# Nanobody Mutations Against an LTXXQ Motif Family Protein

The target is an LTXXQ motif family protein from Flavobacterium.

Target sequence: MKKLLLSFAFCMMATLSMSAQDKELSLQAKAKNDMVALAQVVNLPENQREDFFRLFEMKYEVMDNKELSAERKLEMSRVIEAKIRGTLSPQQMAQLEANPELLNRLIGKKIK

Starting nanobody, numbered sequentially along the chain shown: DVQLVESGGGLVQAGGSLRVSCAASGRTFSLYTMGWFRQAPGKEREFVAAIGLEDGTTYYADSVKGRFTISRDSAKNTVYLQMNSLKPEDTAVYYCAATDLDFGDGVGREVAYRYWGQGTQVTVSS

The two are predicted to dock like this:
């Protein structure tokens, strides 16, 4: 009982302490994963990687915010898609469109 | 990591002029565009004007073209909105906004902006 309660309290404290910091790290990690996935599929130049990382950070700040409306999240998807299409060359965009599951993830659209 | 502070709001008579300012601080090197939105009582927040900080390209809502001028201080990360020929319908809280990404002509969309000021009240009396 006491060992279980102490272990439970430790897990609770670690969860609470990590939850706030892990949330921020999780957003940055998801944004980095998106940028890396894009860079590998379309051979993204080094000088564009920071910008795409920042773009995907902004995406997750909106999409993971439970207080924002579905309409606001849909508008974010449109903005992300427009930025991607406006930045990539036609060849790069064709490579990305050949990967529709990735494209949907990058623009914040759910598959279902 | 970026803070925006508006100033210069106040009460002005219709037909008058007012200049509002927005000072950016913090990680301002990364900023691409700064702009102004406004929200009148009972209305949604709407785009007013934006300026590219590097290239100086300006964007205006149709409702303010010819009356409002956005400018920047190239020595500081400060933008100004000069508002001339003010009308009672210009009464609103004016919000400064900034983005660290180049959205081109998409700068009229609220979702393009990551950083926001607290707003400054502009009241135009008839």
């Amino acid at each position: 009982m006491k060992k279980l309660l102490l272990s439970f309290a430790f897990c609770m404290m670690a969860t609470l302490s990590m939850s706030a910091q892990d949330k921020e790290l999780s957003l940055q990690a998801k944004a980095k994963n998106d940028m890396v996935a894009l860079a590998q599929v379309v051979n993204l130049p080094e000088n564009q990687r920071e910008d795409f990382f920042r773009l995907f950070e902004m995406k997750y700040e909106v999409m993971d915010n439970k207080e924002l409306s579905a309409e606001r999240k849909l508008e974010m998807s449109r903005v992300i898609e427009a930025k991607i299409r406006g930045t990539l060359s036609p060849q790069q965009m064709a490579q990305l469109e050949a990967n529709p599951e990735l494209l949907n993830r990058l623009i914040g659209k759910k598959i279902k | 990591d970026v803070q925006l502070v508006e100033s210069g709001g106040g009460l002005v008579q219709a037909g008058g002029s007012l200049r509002v300012s927005c000072a950016a601080s913090g990680r301002t090197f990364s900023l691409y565009t700064m702009g102004w939105f406004r929200q009148a009582p009972g209305k949604e927040r709407e785009f007013v004007a934006a300026i590219g900080l590097e290239d100086g390209t300006t964007y205006y809502a149709d409702s303010v073209k010819g009356r409002f001028t956005i400018s920047r201080d190239s020595a500081k990360n400060t933008v100004y909105l000069q508002m001339n020929s003010l009308k009672p319908e210009d009464t609103a809280v004016y919000y400064c906004a900034a983005t660290d990404l180049d959205f081109g002509d998409g700068v009229g969309r609220e979702v393009a902006y990551r950083y926001w000021g607290q707003g400054t009240q502009v009241t135009v009396s008839s």

Every structure and binding effect described here comes from computational prediction; none has been measured in an experiment.

## CDR1: position 32

The first variant carries Y32→F, a mutation in CDR1 of the nanobody that removes one hydroxyl group and keeps the aromatic ring. In the starting design, which serves as the first current lead, Y32 has no steady contact with the target. Predicted affinity is essentially unchanged, and the current lead stays in place. F32 also makes no steady contact, although L101 in CDR3 now reaches the target's M58 as well. The flat result probably reflects a small change at a residue that does not touch the target.

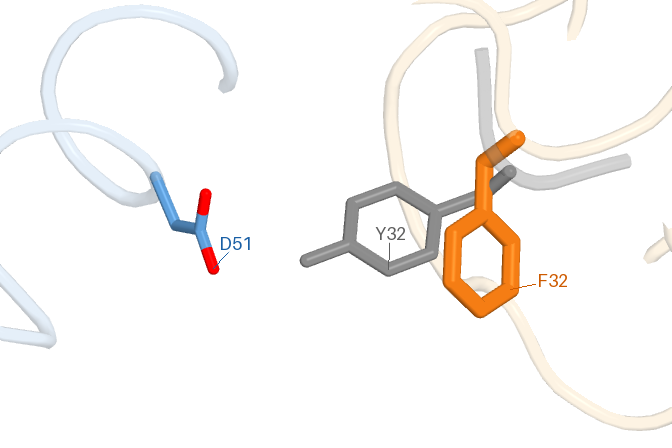
Close-up of Y32→F, with the old side chain in gray, the new one in orange and the target's D51 in blue. These views use one predicted model apiece and draw its polar contacts as dashes; the text follows the consensus of the predictions, so the two can differ.

## CDR3: positions 101, 102 and 114

The next variant joins two CDR3 mutations, L101→F/R114→Q. In the current lead, L101 packs against the target's D51, R54 and L55. R114 forms salt bridges with the target's E57 and E61 and packs against M58, while lying close to the like-charged R54. The double mutant is predicted to bind far more weakly, so it is not carried forward. The model finds no reliable placement for it, which leaves no new contacts to interpret. Glutamine has no charge with which to replace the salt bridges, a likely part of the loss, but the share due to L101→F cannot be separated.

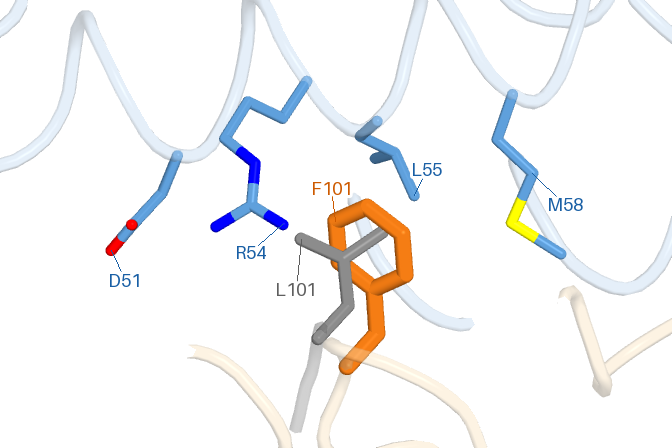
Close-up of L101→F from the double mutant, with the target's D51, R54, L55 and M58.

D102→S changes a CDR3 residue whose backbone hydrogen-bonds to the target's K83. This variant ranks far lower than the current lead, which is retained. Its pose is too uncertain to show what S102 does. Because the hydrogen bond comes from the backbone, losing the aspartate side chain does not remove it directly. One possible reason is the loss of a negative charge near the positively charged K83.

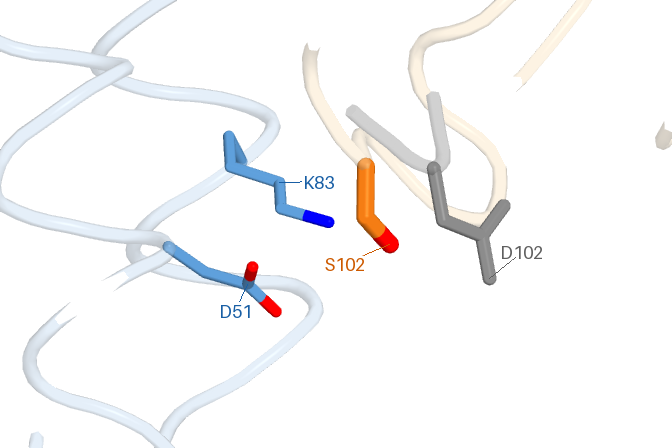
Close-up of D102→S, with the target's D51 and K83.

R114→L tests position 114 alone. The arginine being replaced bridges to the target's E57 and E61, packs on M58 and sits near R54. The mutation is expected to reduce affinity severely, and the current lead does not change. No trustworthy pose emerges for L114. Leucine could still offer a greasy surface to M58, but it cannot pair with the two glutamates, which probably matters more.

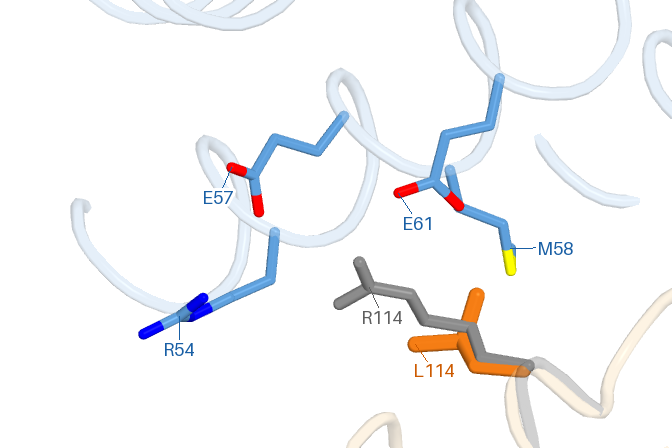
Close-up of R114→L, laid onto the earlier design's pose, with the target's R54, E57, M58 and E61.

R114→H replaces the same arginine, with the same salt bridges and the same packing on M58, by a shorter ring-bearing side chain. Predicted affinity falls steeply, and the variant is set aside. Once more the model offers no dependable binding arrangement. Histidine is smaller than arginine and mostly uncharged at neutral pH, so it is likely a poor partner for E57 and E61.

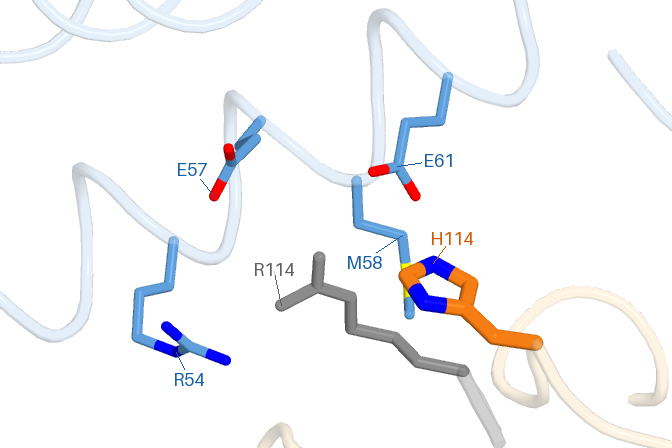
Close-up of R114→H, with the target's R54, E57, M58 and E61.

D100→G/D102→Y changes two aspartates in CDR3. D100 makes only marginal contact with the target's R54, whereas the backbone of D102 hydrogen-bonds to K83. The pair is predicted to bind much worse than the current lead, which stands. The placement is unreliable, so the fate of either contact is unknown. The variant loses two negative charges at once, which may hurt beside R54 and K83, but it does not show which mutation is responsible.

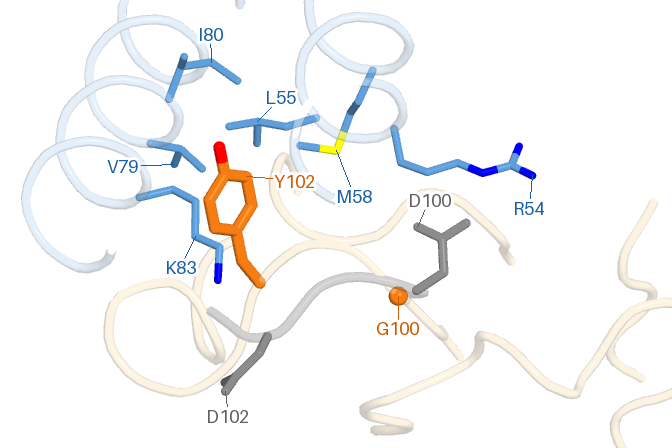
Close-up of D100→G/D102→Y, laid onto the earlier design's pose, with the target's R54, L55, M58, V79, I80 and K83.

R27→I/R114→H combines a CDR1 mutation with one in CDR3. R27 lies close to the target's R54, a like-charge pairing, and R114 holds E57 and E61 while packing on M58. The outcome is a far lower rank, with the current lead kept. No credible pose is available. R114→H alone gives a similarly large predicted loss, so removing the like charge at position 27 evidently does not rescue it; the separate effect of R27→I remains unknown.

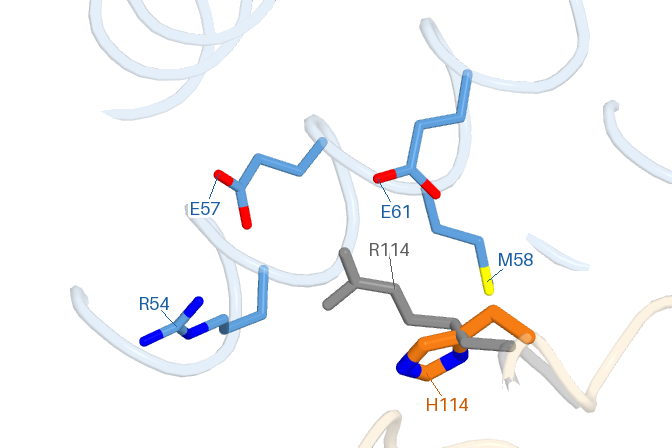
Close-up of R114→H from the double mutant, laid onto the earlier design's pose, with the target's R54, E57, M58 and E61.

## CDR3: positions 102, 106 and 110

E110→D shortens an acidic CDR3 side chain by one carbon while keeping its charge. In the current lead, E110 has no steady contact with the target. The mutation is predicted to enhance affinity, and this variant becomes the current lead. D110 forms a salt bridge with the target's R72, though it also sits near the like-charged E75. R45 in the nanobody framework now lies close to R72 as well, another like-charge pairing. The new salt bridge is the likeliest source of the gain, apparently outweighing these two repulsions.

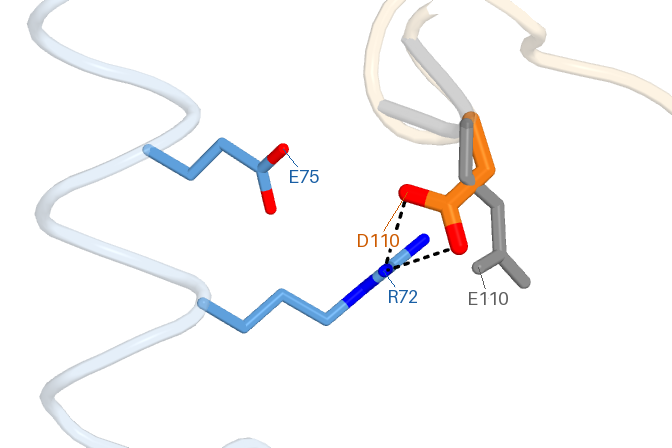
Close-up of E110→D, with the target's R72 and E75.

D102→R reverses the charge at the position whose backbone hydrogen-bonds to the target's K83. Compared with the current lead, the variant is expected to bind far more weakly, and it is dropped. No firm pose supports a description of R102. Placing a positive side chain near a lysine probably adds repulsion.

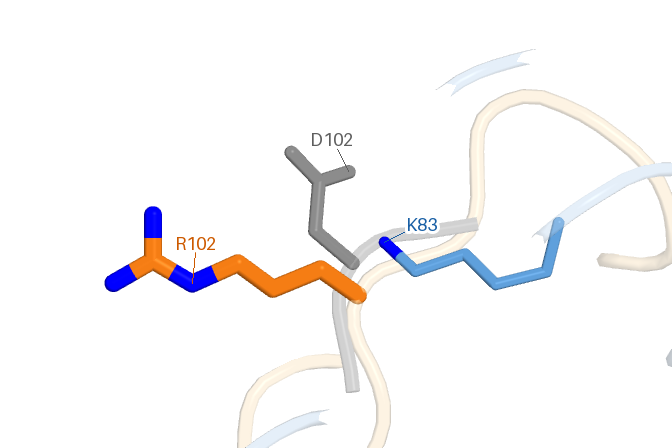
Close-up of D102→R, with the target's K83.

G106→I introduces a branched hydrophobic side chain in the middle of CDR3, where the glycine has no steady contact with the target. Predicted affinity holds about level, and the current lead remains. I106 does pack against the target's V79 and A82. Why this added hydrophobic contact brings no predicted benefit is not clear from the contacts.

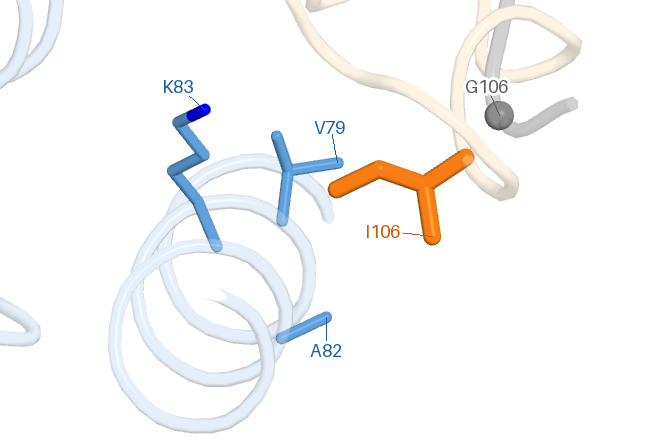
Close-up of G106→I, with the target's V79, A82 and K83.

## CDR3: positions 101, 102 and 114 in the new background

L101→H/R114→D changes two contact residues together. L101 packs on the target's D51, R54 and L55; R114 bridges to E57 and E61 and packs on M58. The variant ranks far below the current lead and is not adopted. Its binding pose cannot be assigned with confidence. Aspartate would bring a negative charge toward two glutamates, a probable cause of much of the loss, while the contribution of L101→H stays unresolved.

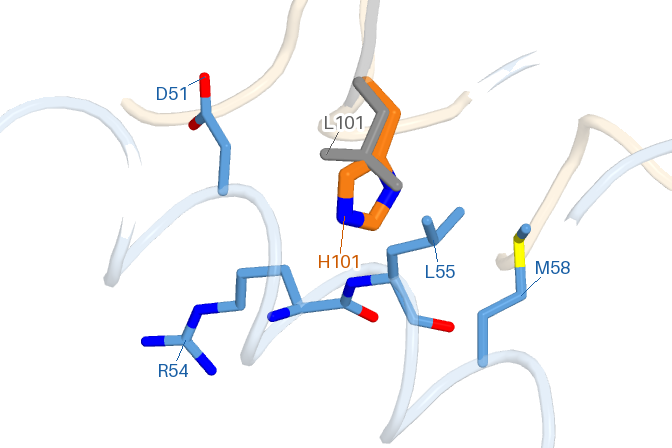
Close-up of L101→H from the double mutant, laid onto the earlier design's pose, with the target's D51, R54, L55 and M58.

D102→Y places a large aromatic side chain at position 102, where the aspartate's backbone hydrogen-bonds to the target's K83. This single mutation is predicted to weaken binding drastically, leaving the current lead as it was. The model does not settle on a reliable arrangement. As with serine and arginine here, tyrosine lacks the negative charge of aspartate, which may be what K83 favors nearby.

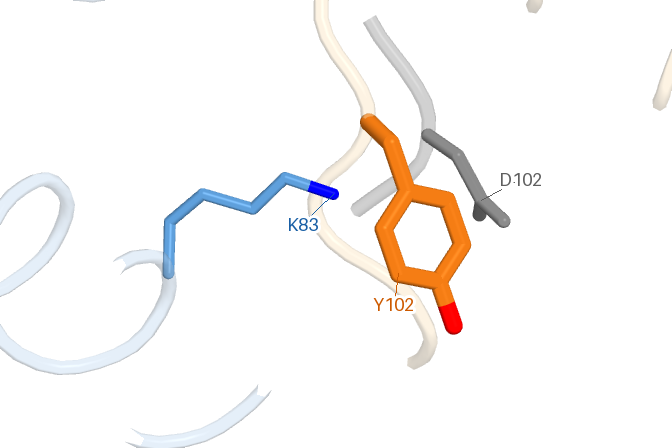
Close-up of D102→Y, laid onto the earlier design's pose, with the target's K83.

## CDR3: positions 106 to 112

G106→Y gives the middle of the loop a large aromatic side chain in place of a glycine that has no steady contact with the target. The variant is predicted to bind more tightly, and it becomes the current lead. Y106 packs on the target's A82. Its size and aromatic surface may help, but isoleucine also packs there without a predicted gain, so contact alone does not explain the difference.

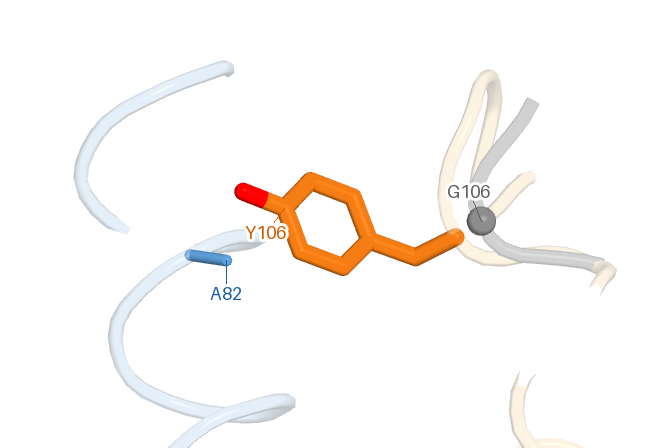
Close-up of G106→Y, with the target's A82.

A112→V enlarges a small hydrophobic residue near the end of CDR3 that only grazes the target's M58. Predicted affinity rises, and the mutation is carried forward in a new current lead. V112 packs on the target's V79, while the neighboring V111 gives up its own contact with that residue. The larger hydrophobic side chain probably suits V79 better than alanine does.

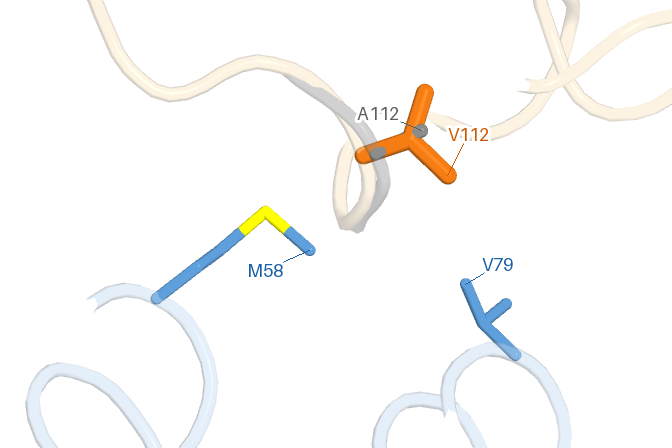
Close-up of A112→V, with the target's M58 and V79.

V111→L lengthens a hydrophobic side chain that packs on the target's R72, E75 and M76. The variant and the current lead are predicted to bind about equally well, so the lead is unchanged. L111 touches the same three residues, consistent with the level result.

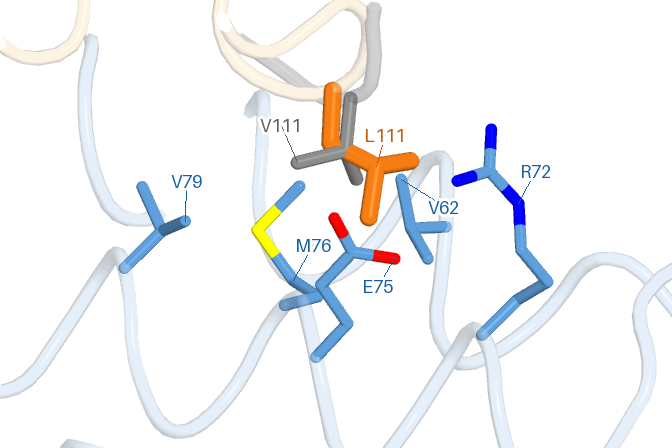
Close-up of V111→L, with the target's V62, R72, E75, M76 and V79.

R109→L/V111→L pairs that mutation with a second one. R109 has only slight contact with the target's E75 and V79, and V111 packs on R72, E75 and M76. Together the mutations are expected to enhance affinity, and the double mutant becomes the current lead. L109 packs on E75, while L111 now packs on V62, R72 and M76. R45 no longer crowds R72, nor does D110 crowd E75. Added hydrophobic packing and relief of these like-charge contacts may both contribute. V111→L alone is neutral, so the gain depends on including R109→L, although that mutation is not tested by itself.

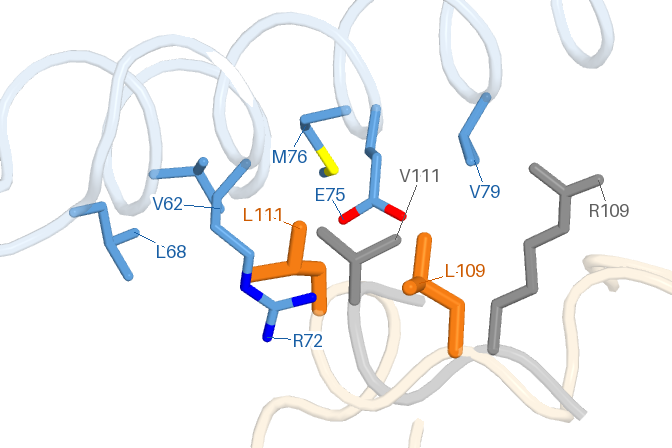
Close-up of R109→L/V111→L, with the target's V62, L68, R72, E75, M76 and V79.

## CDR3: positions 101, 106 and 110

L101→R exchanges a hydrophobic residue for a long, positively charged one. L101 packs on the target's D51, R54 and L55. The variant ranks far lower, and the current lead is kept. R101 hydrogen-bonds to the backbone of D51 and packs on R54, L55 and M58, yet R114 loses its salt bridges to E57 and E61 and its packing on M58. Those losses likely outweigh the new contacts, and a positive charge against R54 may add to the cost.

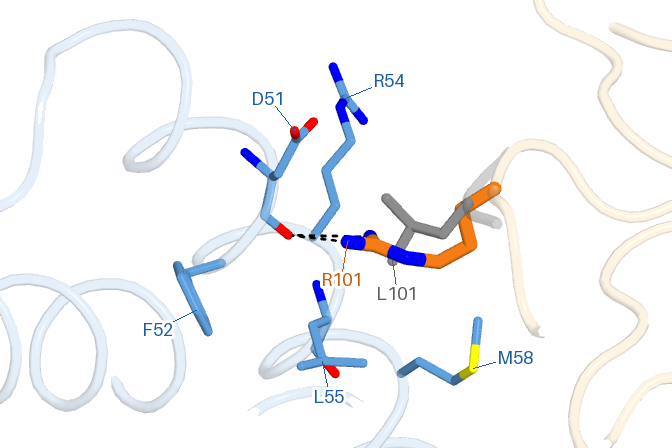
Close-up of L101→R, with the target's D51, F52, R54, L55 and M58.

L101→M/Y106→V alters two hydrophobic contact points. L101 packs on the target's D51, R54 and L55, and Y106 packs on V79 and A82. The pair is predicted to bind far worse and does not replace the current lead. M101 packs on R54, L55 and M58 but no longer on D51, while V106 has no steady contact. The smaller valine probably fails to cover the surface that tyrosine reaches, though the two mutations cannot be judged separately.

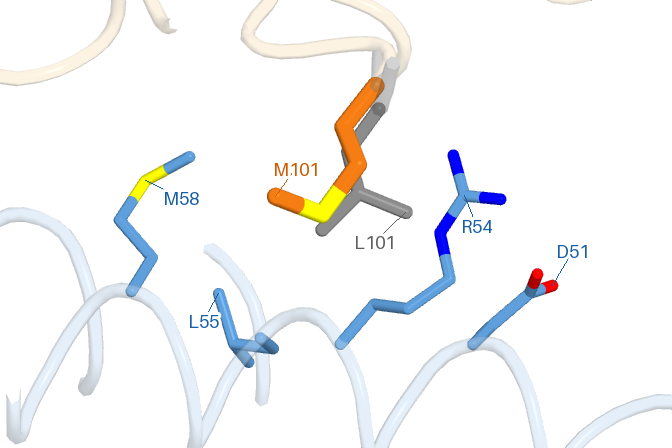
Close-up of L101→M from the double mutant, with the target's D51, R54, L55 and M58.

R27→Q/D110→Q neutralizes one charge in CDR1 and another in CDR3. In the current lead, R27 has no steady contact with the target, whereas D110 forms a salt bridge with R72. Predicted affinity drops sharply, and the current lead stands. Neither glutamine makes a steady contact, and L111 loses its packing on V62. The missing salt bridge is a likely contributor, but the pair does not isolate it.

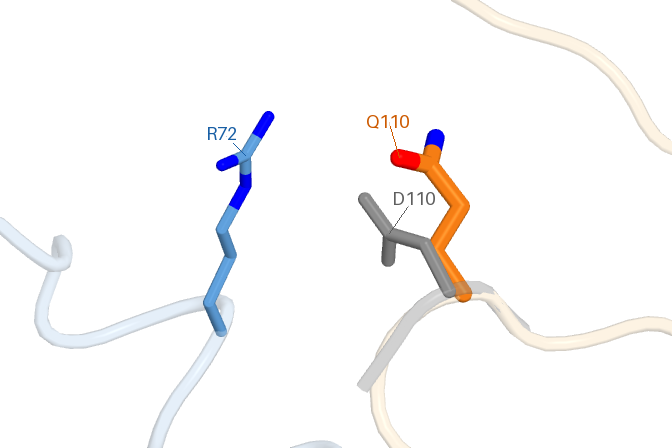
Close-up of D110→Q from the double mutant, with the target's R72.

## The final interface

The best design overall combines E110→D, G106→Y, A112→V, R109→L and V111→L. It is predicted to bind far more tightly than the starting nanobody, and its modelled interface is confident.

Final nanobody sequence: DVQLVESGGGLVQAGGSLRVSCAASGRTFSLYTMGWFRQAPGKEREFVAAIGLEDGTTYYADSVKGRFTISRDSAKNTVYLQMNSLKPEDTAVYYCAATDLDFGDYVGLDLVYRYWGQGTQVTVSS

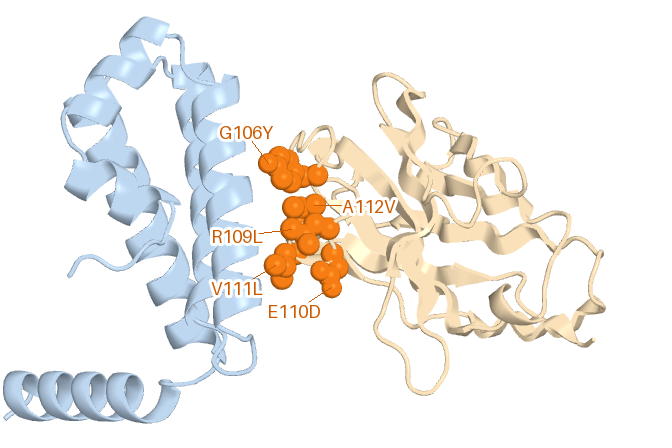
The whole final complex, with the target in pale blue, the binder in pale orange and the side chains that differ from the start as orange spheres.

## What this target wants from a binder

The predictions favor a CDR3 that matches both the charges and the hydrophobic patches of the target. Position 114 calls for arginine, which bridges to the target's E57 and E61 and packs on M58. Leucine and histidine each fail there alone; glutamine and aspartate appear only in losing pairs. Position 102 favors aspartate near K83: serine, arginine and tyrosine are all predicted to be much worse, even though the recorded hydrogen bond comes from the backbone.

Position 101 favors leucine against D51, R54 and L55. Arginine is clearly disfavored, while the evidence against phenylalanine, histidine and methionine is clouded by accompanying mutations. F103, never varied, packs on L55, M58 and V79 and is a sensible residue to keep.

Around these anchors, tyrosine at 106 is favored over glycine or isoleucine, and valine at 112 over alanine. Leucines at 109 and 111 are supported as a pair. At 110, a short acidic side chain suits R72: aspartate is favored over glutamate, and glutamine looks unfavorable, though it was tested only alongside R27→Q. In CDR1, Y32→F is neutral, and position 27 has no isolated result.

The main things to avoid are losing the positive charge at 114, losing the negative charge at 102, and putting a positive charge at 101.